The target was the ribonuclease VapC.

Target sequence: MKSTDTLVDTGFLVALFNDADPHHAGAVGVLRELAGRRLYTVWEVLTEAGHLLDDAGWLNLLRWAAAGRLTILTSDPADLSEIADFTERYADGGADLADVALVFAADRTGIYNVLTVDRKDFDRYRSPLGKRLKRLWLKD

Starting nanobody, numbered sequentially along the chain: QVQLVESGGGLVQVGGSLRLSCVVSGSYSEGSNIGWYRQAPGKRREMVADIILLDTTNYAGSVKGRFTISRDNAKKTSYLQMNNVKPEDTGVYYCRLRSRGDYWGQGTQVTVSS

The predicted pose of the binder on its target:
């Protein structure tokens, strides 16, 4: 585990690659402040970001990741039963596959820092190992 | 309205150097991808280099080590420094901006002569 390694959620990626997003300037600024950190996400997040970005933004995200700025982690199909249980536990908050996959990736990698534009979603989650994600942007 | 204007093309001798510039007018942000593409007669337009967030650069294998892309976000300008040029580098060079839209300049001719 490295204290500086950082997970990135869908909302943060969309904010970076859609310059009309209200969080765009803030996300770029945070990214510059954290430029020395290794950034990670999961394919589920990337797929959701691809749904939300236009063609230009999506291509830009892919090129940026391919250049080594973002490492894409693979979810383990063996976790699917636990993922379903976790999703049910947090259903009232609207937990989706991308969020859940990121929480499971945190336990698998030991990376618990997260960049997100949502001030509340990750705060309430307890990973299967009982760990909390720590939001780096919009700090309290 | 986004417009891209390339400049700096022309005739250059094999082994020589040339610097291309692309000025963006209108909407531009650091999150935009700005890049250079080229097209030789009868060939497909191909990526040469681009630059995006945290000045992250990509290069076509054929130009790596010889060409350098850079930008000045305050001036909304991208530069392509072409060193040790080869006859294969001859073509029309286009600036491209990818942001919420996908914009191209009109192109500038580079001709490498022996």
């Amino acid at each position: 585990m490295k204290s500086t390694d950082t997970l990135v959620d869908t909302g943060f990626l969309v904010a970076l690659f859609n310059d009309a997003d209200p969080h765009h300037a803030g996300a770029v600024g945070v990214l510059r402040e954290l430029a020395g950190r290794r950034l990670y996400t999961v394919w589920e997040v990337l797929t959701e970001a691809g749904h939300l970005l236009d063609d230009a933004g999506w291509l830009n995200l892919l090129r940026w990741a391919a250049a080594g700025r973002l490492t894409i982690l693979t979810s383990d199909p063996a976790d699917l039963s636990e993922i379903a249980d976790f999703t049910e536990r947090y259903a009232d908050g609207g937990a989706d596959l991308a969020d859940v996959a990121l929480v499971f990736a945190a336990d698998r990698t030991g990376i618990y820092n997260v960049l997100t534009v949502d001030r509340k979603d990750f705060d309430r989650y307890r990973s299967p190992l009982g760990k909390r994600l720590k939001r780096l942007w919009l700090k309290d | 309205q986004v417009q891209l204007v390339e400049s700096g093309g022309g005739l250059v001798q094999v082994g020589g150097s040339l610097r291309l510039s692309c000025v963006v007018s209108g909407s531009y942000s650091e999150g935009s991808n700005i890049g250079w593409y080229r097209q030789a007669p009868g060939k497909r337009r191909e990526m040469v280099a681009d630059i995006i967030l945290l000045d992250t650069t990509n290069y076509a294998g054929s130009v790596k080590g010889r060409f350098t892309i850079s930008r000045d976000n305050a001036k909304k300008t991208s530069y392509l420094q072409m060193n040790n040029v080869k006859p294969e580098d001859t073509g029309v060079y286009y600036c491209r901006l990818r942001s919420r839209g996908d914009y191209w300049g009109q192109g500038t001719q580079v001709t490498v002569s022996s």

All structures and binding changes described here came from computational prediction, not from measurement.

## Round 1: positions 32 and 53

Valine in place of binder Ser32 (CDR1), with isoleucine in place of Leu53 (CDR2), was predicted to be deleterious. Leu53 had nestled against target Leu16, Phe17, Val28, Leu31 and Trp64. Isoleucine reached only Leu16 and Trp64, suggesting that branching near the backbone suited this hydrophobic patch less well. Val32 merely grazed target Asp19. Neither edit was kept.

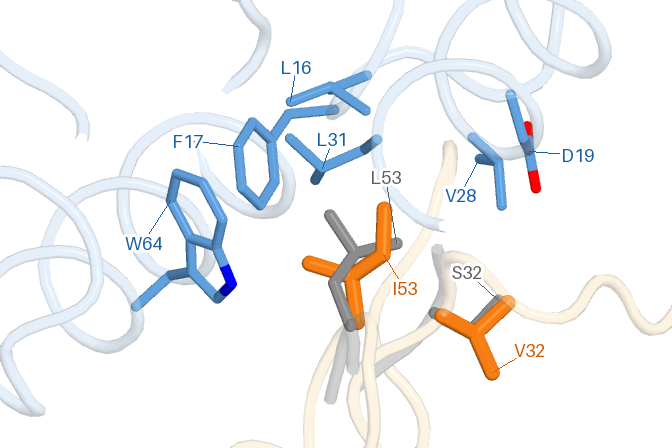
Isoleucine in place of Leu53 and valine in place of Ser32 (old side chains gray, new orange), with target residues including Phe17, Asp19 and Trp64 in blue. In every panel, a dashed line is a polar contact in that particular model; the description keeps to bonds found in a majority of the models.

## Round 2: positions 54 and 98

Predicted affinity fell with glutamate in place of Leu54 (CDR2) and leucine in place of Arg98 (CDR3). Glu54 traded packing against target Leu31, Arg32, Ala35 and Arg69 for a salt bridge to Arg32. Leu98 removed a positive charge near target Arg63 but lost the side-chain hydrogen bond to target Asn60. Either trade could have been costly, and both edits were dropped.

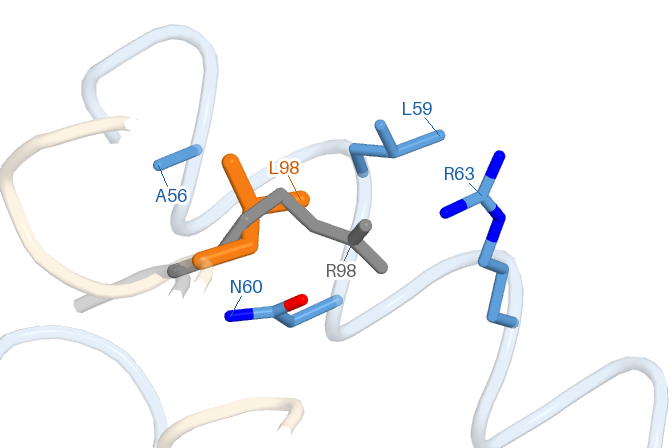
Leucine in place of Arg98, with target Ala56, Leu59, Asn60 and Arg63.

## Round 3: positions 54 and 100

Valine in place of Leu54 and lysine in place of Arg100 (CDR3) had a large negative predicted effect. The variant could not be placed reliably on the target, leaving its contacts unknown. The shorter side chains may have weakened the packing at position 54 or the salt bridge from position 100 to target Asp19. The starting design was retained.

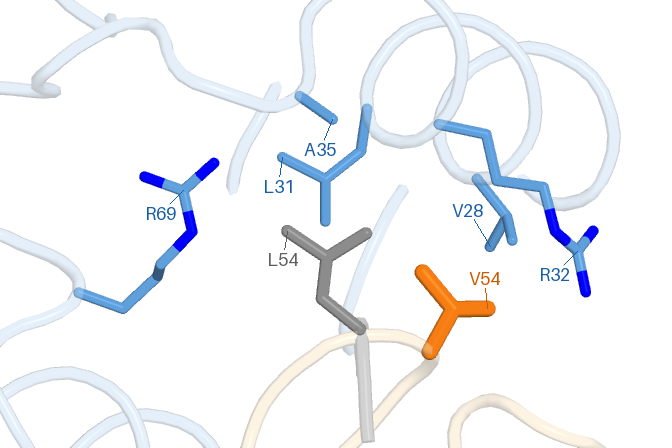
Valine in place of Leu54, with target Leu31, Arg32, Ala35 and Arg69.

## Round 4: positions 52 and 53

Phenylalanine in place of Ile52 and asparagine in place of Leu53, both in CDR2, were predicted to be strongly deleterious and were discarded. No dependable binding geometry emerged. Polar asparagine plausibly mismatched the hydrophobic patch, while the ring may have crowded target Asn60 and Trp64, where Ile52 had rested.

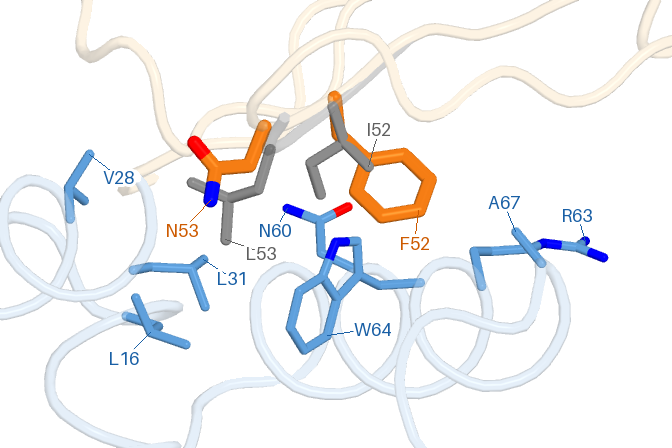
Phenylalanine in place of Ile52 and asparagine in place of Leu53, overlaid on the earlier pose, with target Leu16, Asn60 and Trp64.

## Round 5: positions 52 and 56

Predicted affinity rose with leucine in place of Ile52 and alanine in place of Thr56 (CDR2). Leu52 added target Arg63 to the contacts with Asn60 and Trp64, while binder Ala56 stayed against target Arg69 but left Trp64. Binder Ser29 and Asn58 gained hydrogen bonds to target Asp19 and the Arg63 backbone, respectively, suggesting that the loops had resettled. Both edits entered the best design so far.

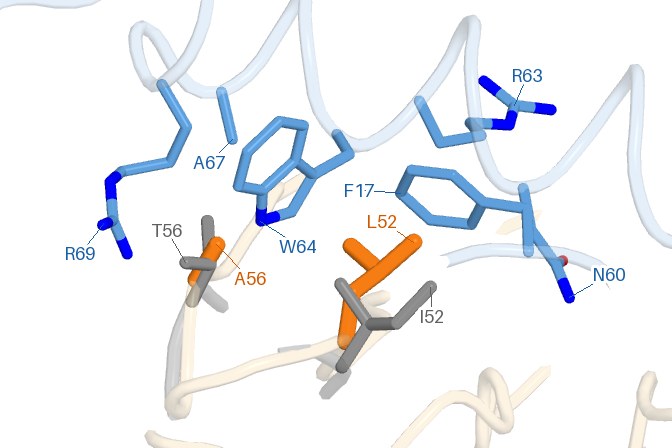
Leucine in place of Ile52 and alanine in place of Thr56, with target Asn60, Arg63, Trp64 and Arg69.

## Round 6: positions 52 and 54

Isoleucine in place of both Leu52 and Leu54 lowered predicted affinity sharply. Position 52 lost target Asn60, position 54 lost target Leu31, and binder Leu53 lost its backbone hydrogen bond to target Trp64. Leucine's shape apparently fitted this loop better at one or both sites, and both leucines stayed.

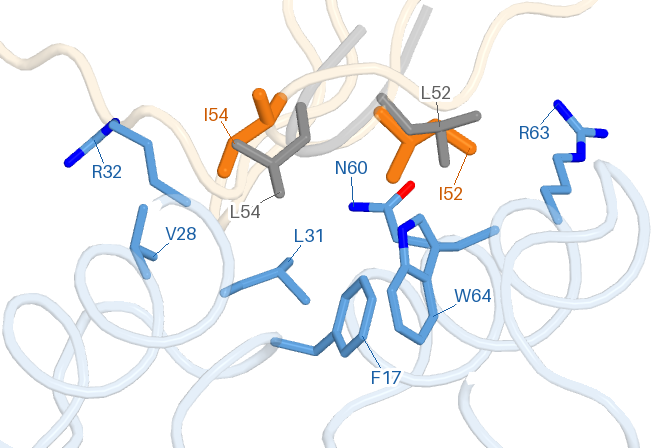
Isoleucine in place of Leu52 and Leu54, with target Leu31, Arg32, Asn60 and Trp64.

## Round 7: position 54

Phenylalanine in place of Leu54 was predicted to be neutral. The ring kept target Leu31 and Arg32 and reached Val28, and a backbone hydrogen bond formed to target Arg69. Binder Leu53, however, lost its packing against target Trp64, perhaps offsetting these gains. The edit was not adopted.

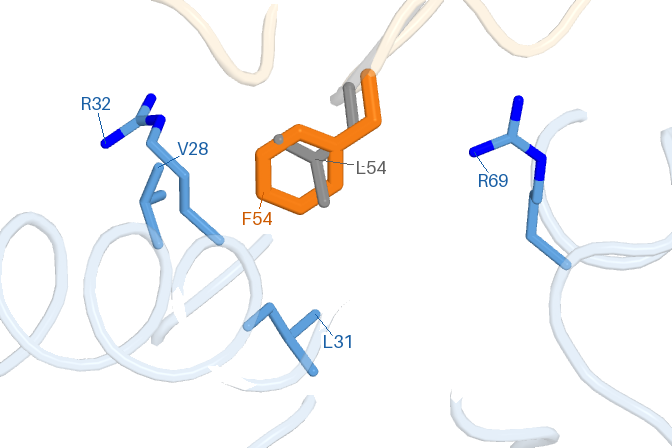
Phenylalanine in place of Leu54, with target Val28, Leu31, Arg32 and Arg69.

## Round 8: position 33

The predicted effect of alanine in place of Asn33 (CDR1) was positive. Asn33 had only brushed target Asn60 and Arg63, and alanine brushed Asn60 alone, so direct contacts did not explain the gain. Removing a polar group may have let nearby loops adjust, since binder Ser99 gained a hydrogen bond to target Asp19. Ala33 was carried forward.

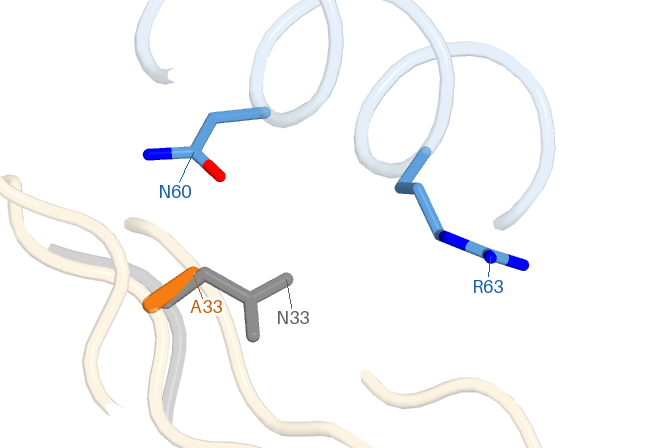
Alanine in place of Asn33, with target Asn60 and Arg63.

## Round 9: positions 54 and 100

Phenylalanine in place of Leu54 with serine in place of Arg100 left predicted affinity essentially unchanged. Phe54 again covered target Val28, Leu31 and Arg32. Ser100 replaced the salt bridge to target Asp19 with side-chain and backbone hydrogen bonds, while binder Leu53 lost target Phe17. Gains and losses may have balanced, and neither edit was kept.

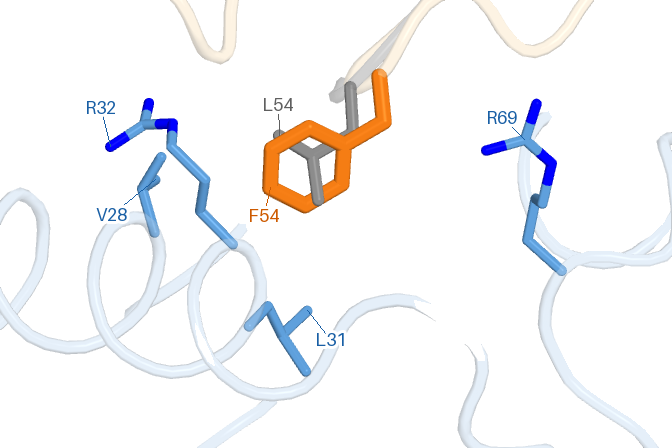
Phenylalanine in place of Leu54, shown with target Val28, Leu31, Arg32 and Arg69.

## Round 10: positions 30 and 53

Predicted affinity fell steeply with phenylalanine in place of Glu30 (CDR1) and serine in place of Leu53. The modelled complex was too uncertain to assign contacts. The edits removed both the charge that paired with target Arg32 and the leucine covering the hydrophobic patch, either of which could explain the fall. Both were rejected.

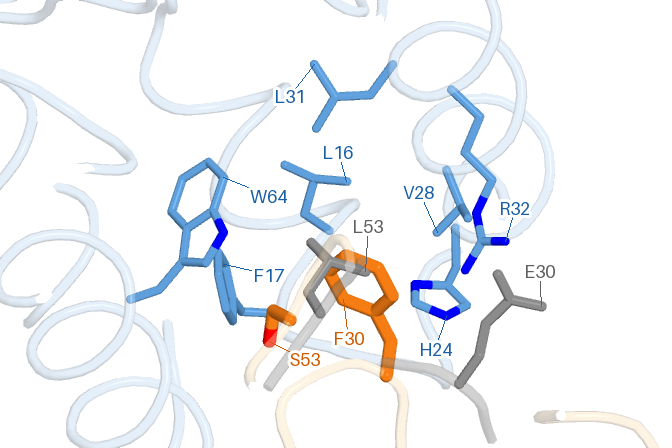
Phenylalanine in place of Glu30 and serine in place of Leu53, with target Phe17, Val28, Arg32 and Trp64.

## Round 11: position 100

Alone, serine in place of Arg100 was predicted to be neutral. Arginine had lain against target Asp19 and Ala20, whereas serine only skimmed target Asp19 and Asp54. The salt bridge to Asp19 thus appeared dispensable, as exposed ion pairs often are. The best design so far kept Arg100.

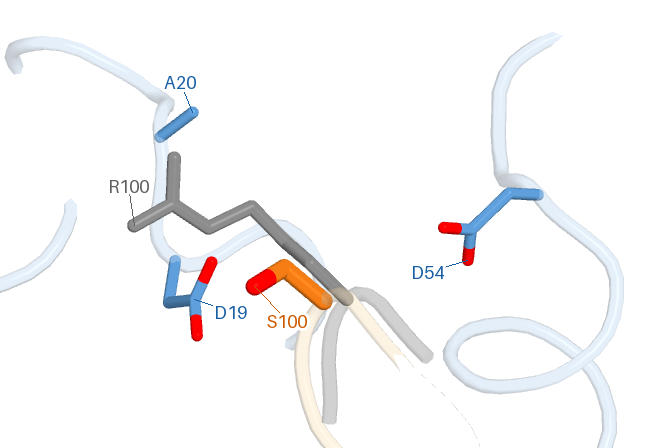
Serine in place of Arg100, with target Asp19, Ala20 and Asp54.

## Round 12: positions 58 and 100

Isoleucine in place of Asn58 (CDR2), with serine in place of Arg100, was predicted to be beneficial. Ile58 gave up a hydrogen bond to the target backbone but packed more broadly along the target helix, against Arg63, Ala66 and Ala67. Ser100 hydrogen-bonded to target Asp19, and binder framework Tyr37 to target Arg63. Because Ser100 alone had been neutral, the nonpolar Ile58 probably drove the gain. Both edits were carried forward.

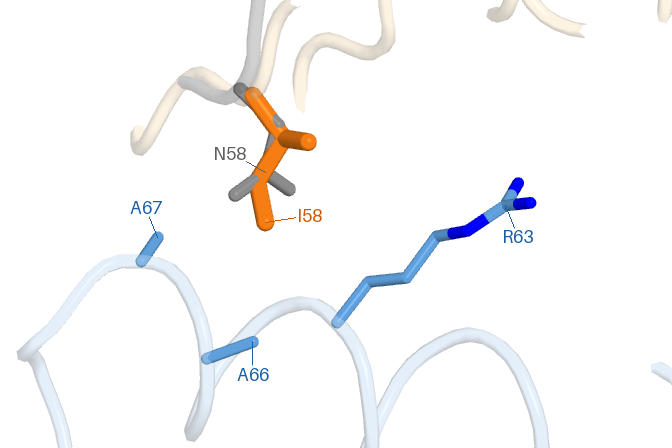
Isoleucine in place of Asn58, with target Arg63, Ala66 and Ala67.

## Round 13: positions 58 and 100

Leucine in place of Ile58 and phenylalanine in place of Ser100 had a neutral predicted effect. Leu58 covered the same target residues, and Phe100 lay against target Asp19 while keeping the backbone hydrogen bond. These preserved contacts probably explained the tolerance. The best design so far was unchanged.

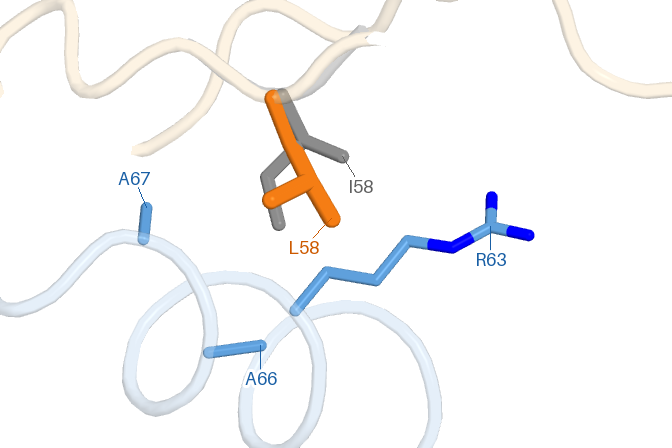
Leucine in place of Ile58, with target Arg63, Ala66 and Ala67.

## Round 14: positions 52 and 53

Histidine in place of Leu52 with tyrosine in place of Leu53 was predicted to be strongly deleterious. His52 exchanged target Arg63 for Phe17, while Tyr53 kept leucine's contacts and added target Leu31 and a hydrogen bond to the Leu16 backbone. However, binder Asp50 lost its salt bridge to target Arg63, and binder Ser29 its hydrogen bond to target His24. The bulkier, more polar rings may have unsettled the interface. Neither was kept.

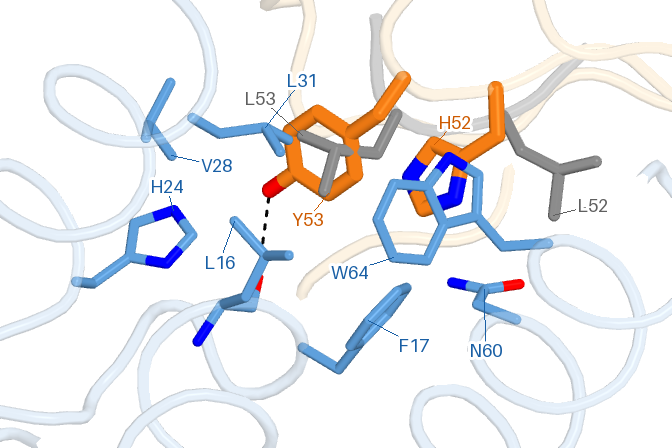
Histidine in place of Leu52 and tyrosine in place of Leu53, with target Leu16, Phe17, Asn60 and Trp64.

## Round 15: positions 57 and 96

Alanine in place of Thr57 (CDR2) and glycine in place of Arg96 (CDR3) had a negative predicted effect. Position 57 grazed target Ala67 either way, and Gly96 removed a like charge near target Arg63, so direct contacts offered no explanation. Glycine may have loosened the surrounding structure, as binder Met47 and Arg98 lost packing against target Arg63 and Ala56, respectively. Both edits were dropped.

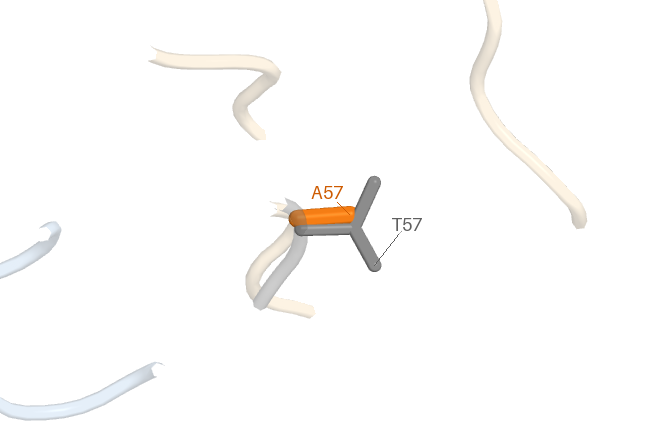
Alanine in place of Thr57, with no target residue near enough to draw.

## The resulting design

The best design overall came from round 12 and carried Ala33, Leu52, Ala56, Ile58 and Ser100. Its predicted affinity was far above that of the start, and its interface was modelled with confidence.

Final sequence: QVQLVESGGGLVQVGGSLRLSCVVSGSYSEGSAIGWYRQAPGKRREMVADILLLDATIYAGSVKGRFTISRDNAKKTSYLQMNNVKPEDTGVYYCRLRSSGDYWGQGTQVTVSS

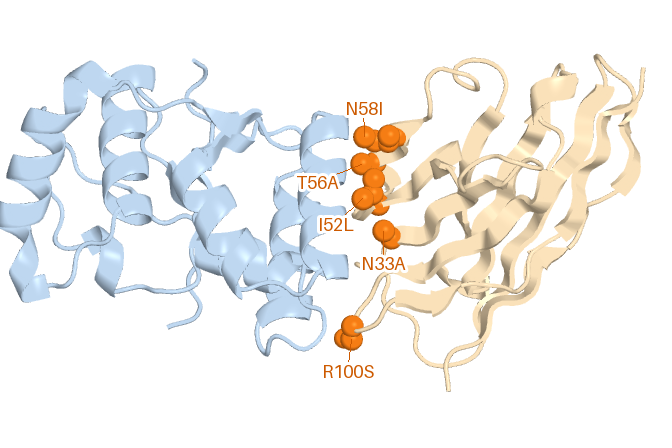
The final complex, with the target pale blue, the binder pale orange and side chains that differ from the start as orange spheres.

## What the predictions favored

The predictions favored an aliphatic CDR2 against the target's helices: Leu53 on target Leu16, Phe17, Val28 and Trp64; Leu52 on target Asn60 and Arg63; leucine or phenylalanine at 54 on target Leu31; and isoleucine or leucine at 58 on target Arg63, Ala66 and Ala67. Alanine suited binder position 33 and, together with Leu52, position 56.

Polar contacts surrounded this core, with binder Glu30 and Asp50 pairing with target Arg32 and Arg63, and binder Ser29 and Arg98 hydrogen-bonding to target His24 and Asn60. Position 100, near target Asp19, tolerated varied side chains.

The predictions disfavored every variant that replaced Leu53, put a ring at 52, put valine, isoleucine or glutamate at 54, or removed Glu30, Arg96 or Arg98. Each of these edits came with a second one, so their individual costs remained uncertain.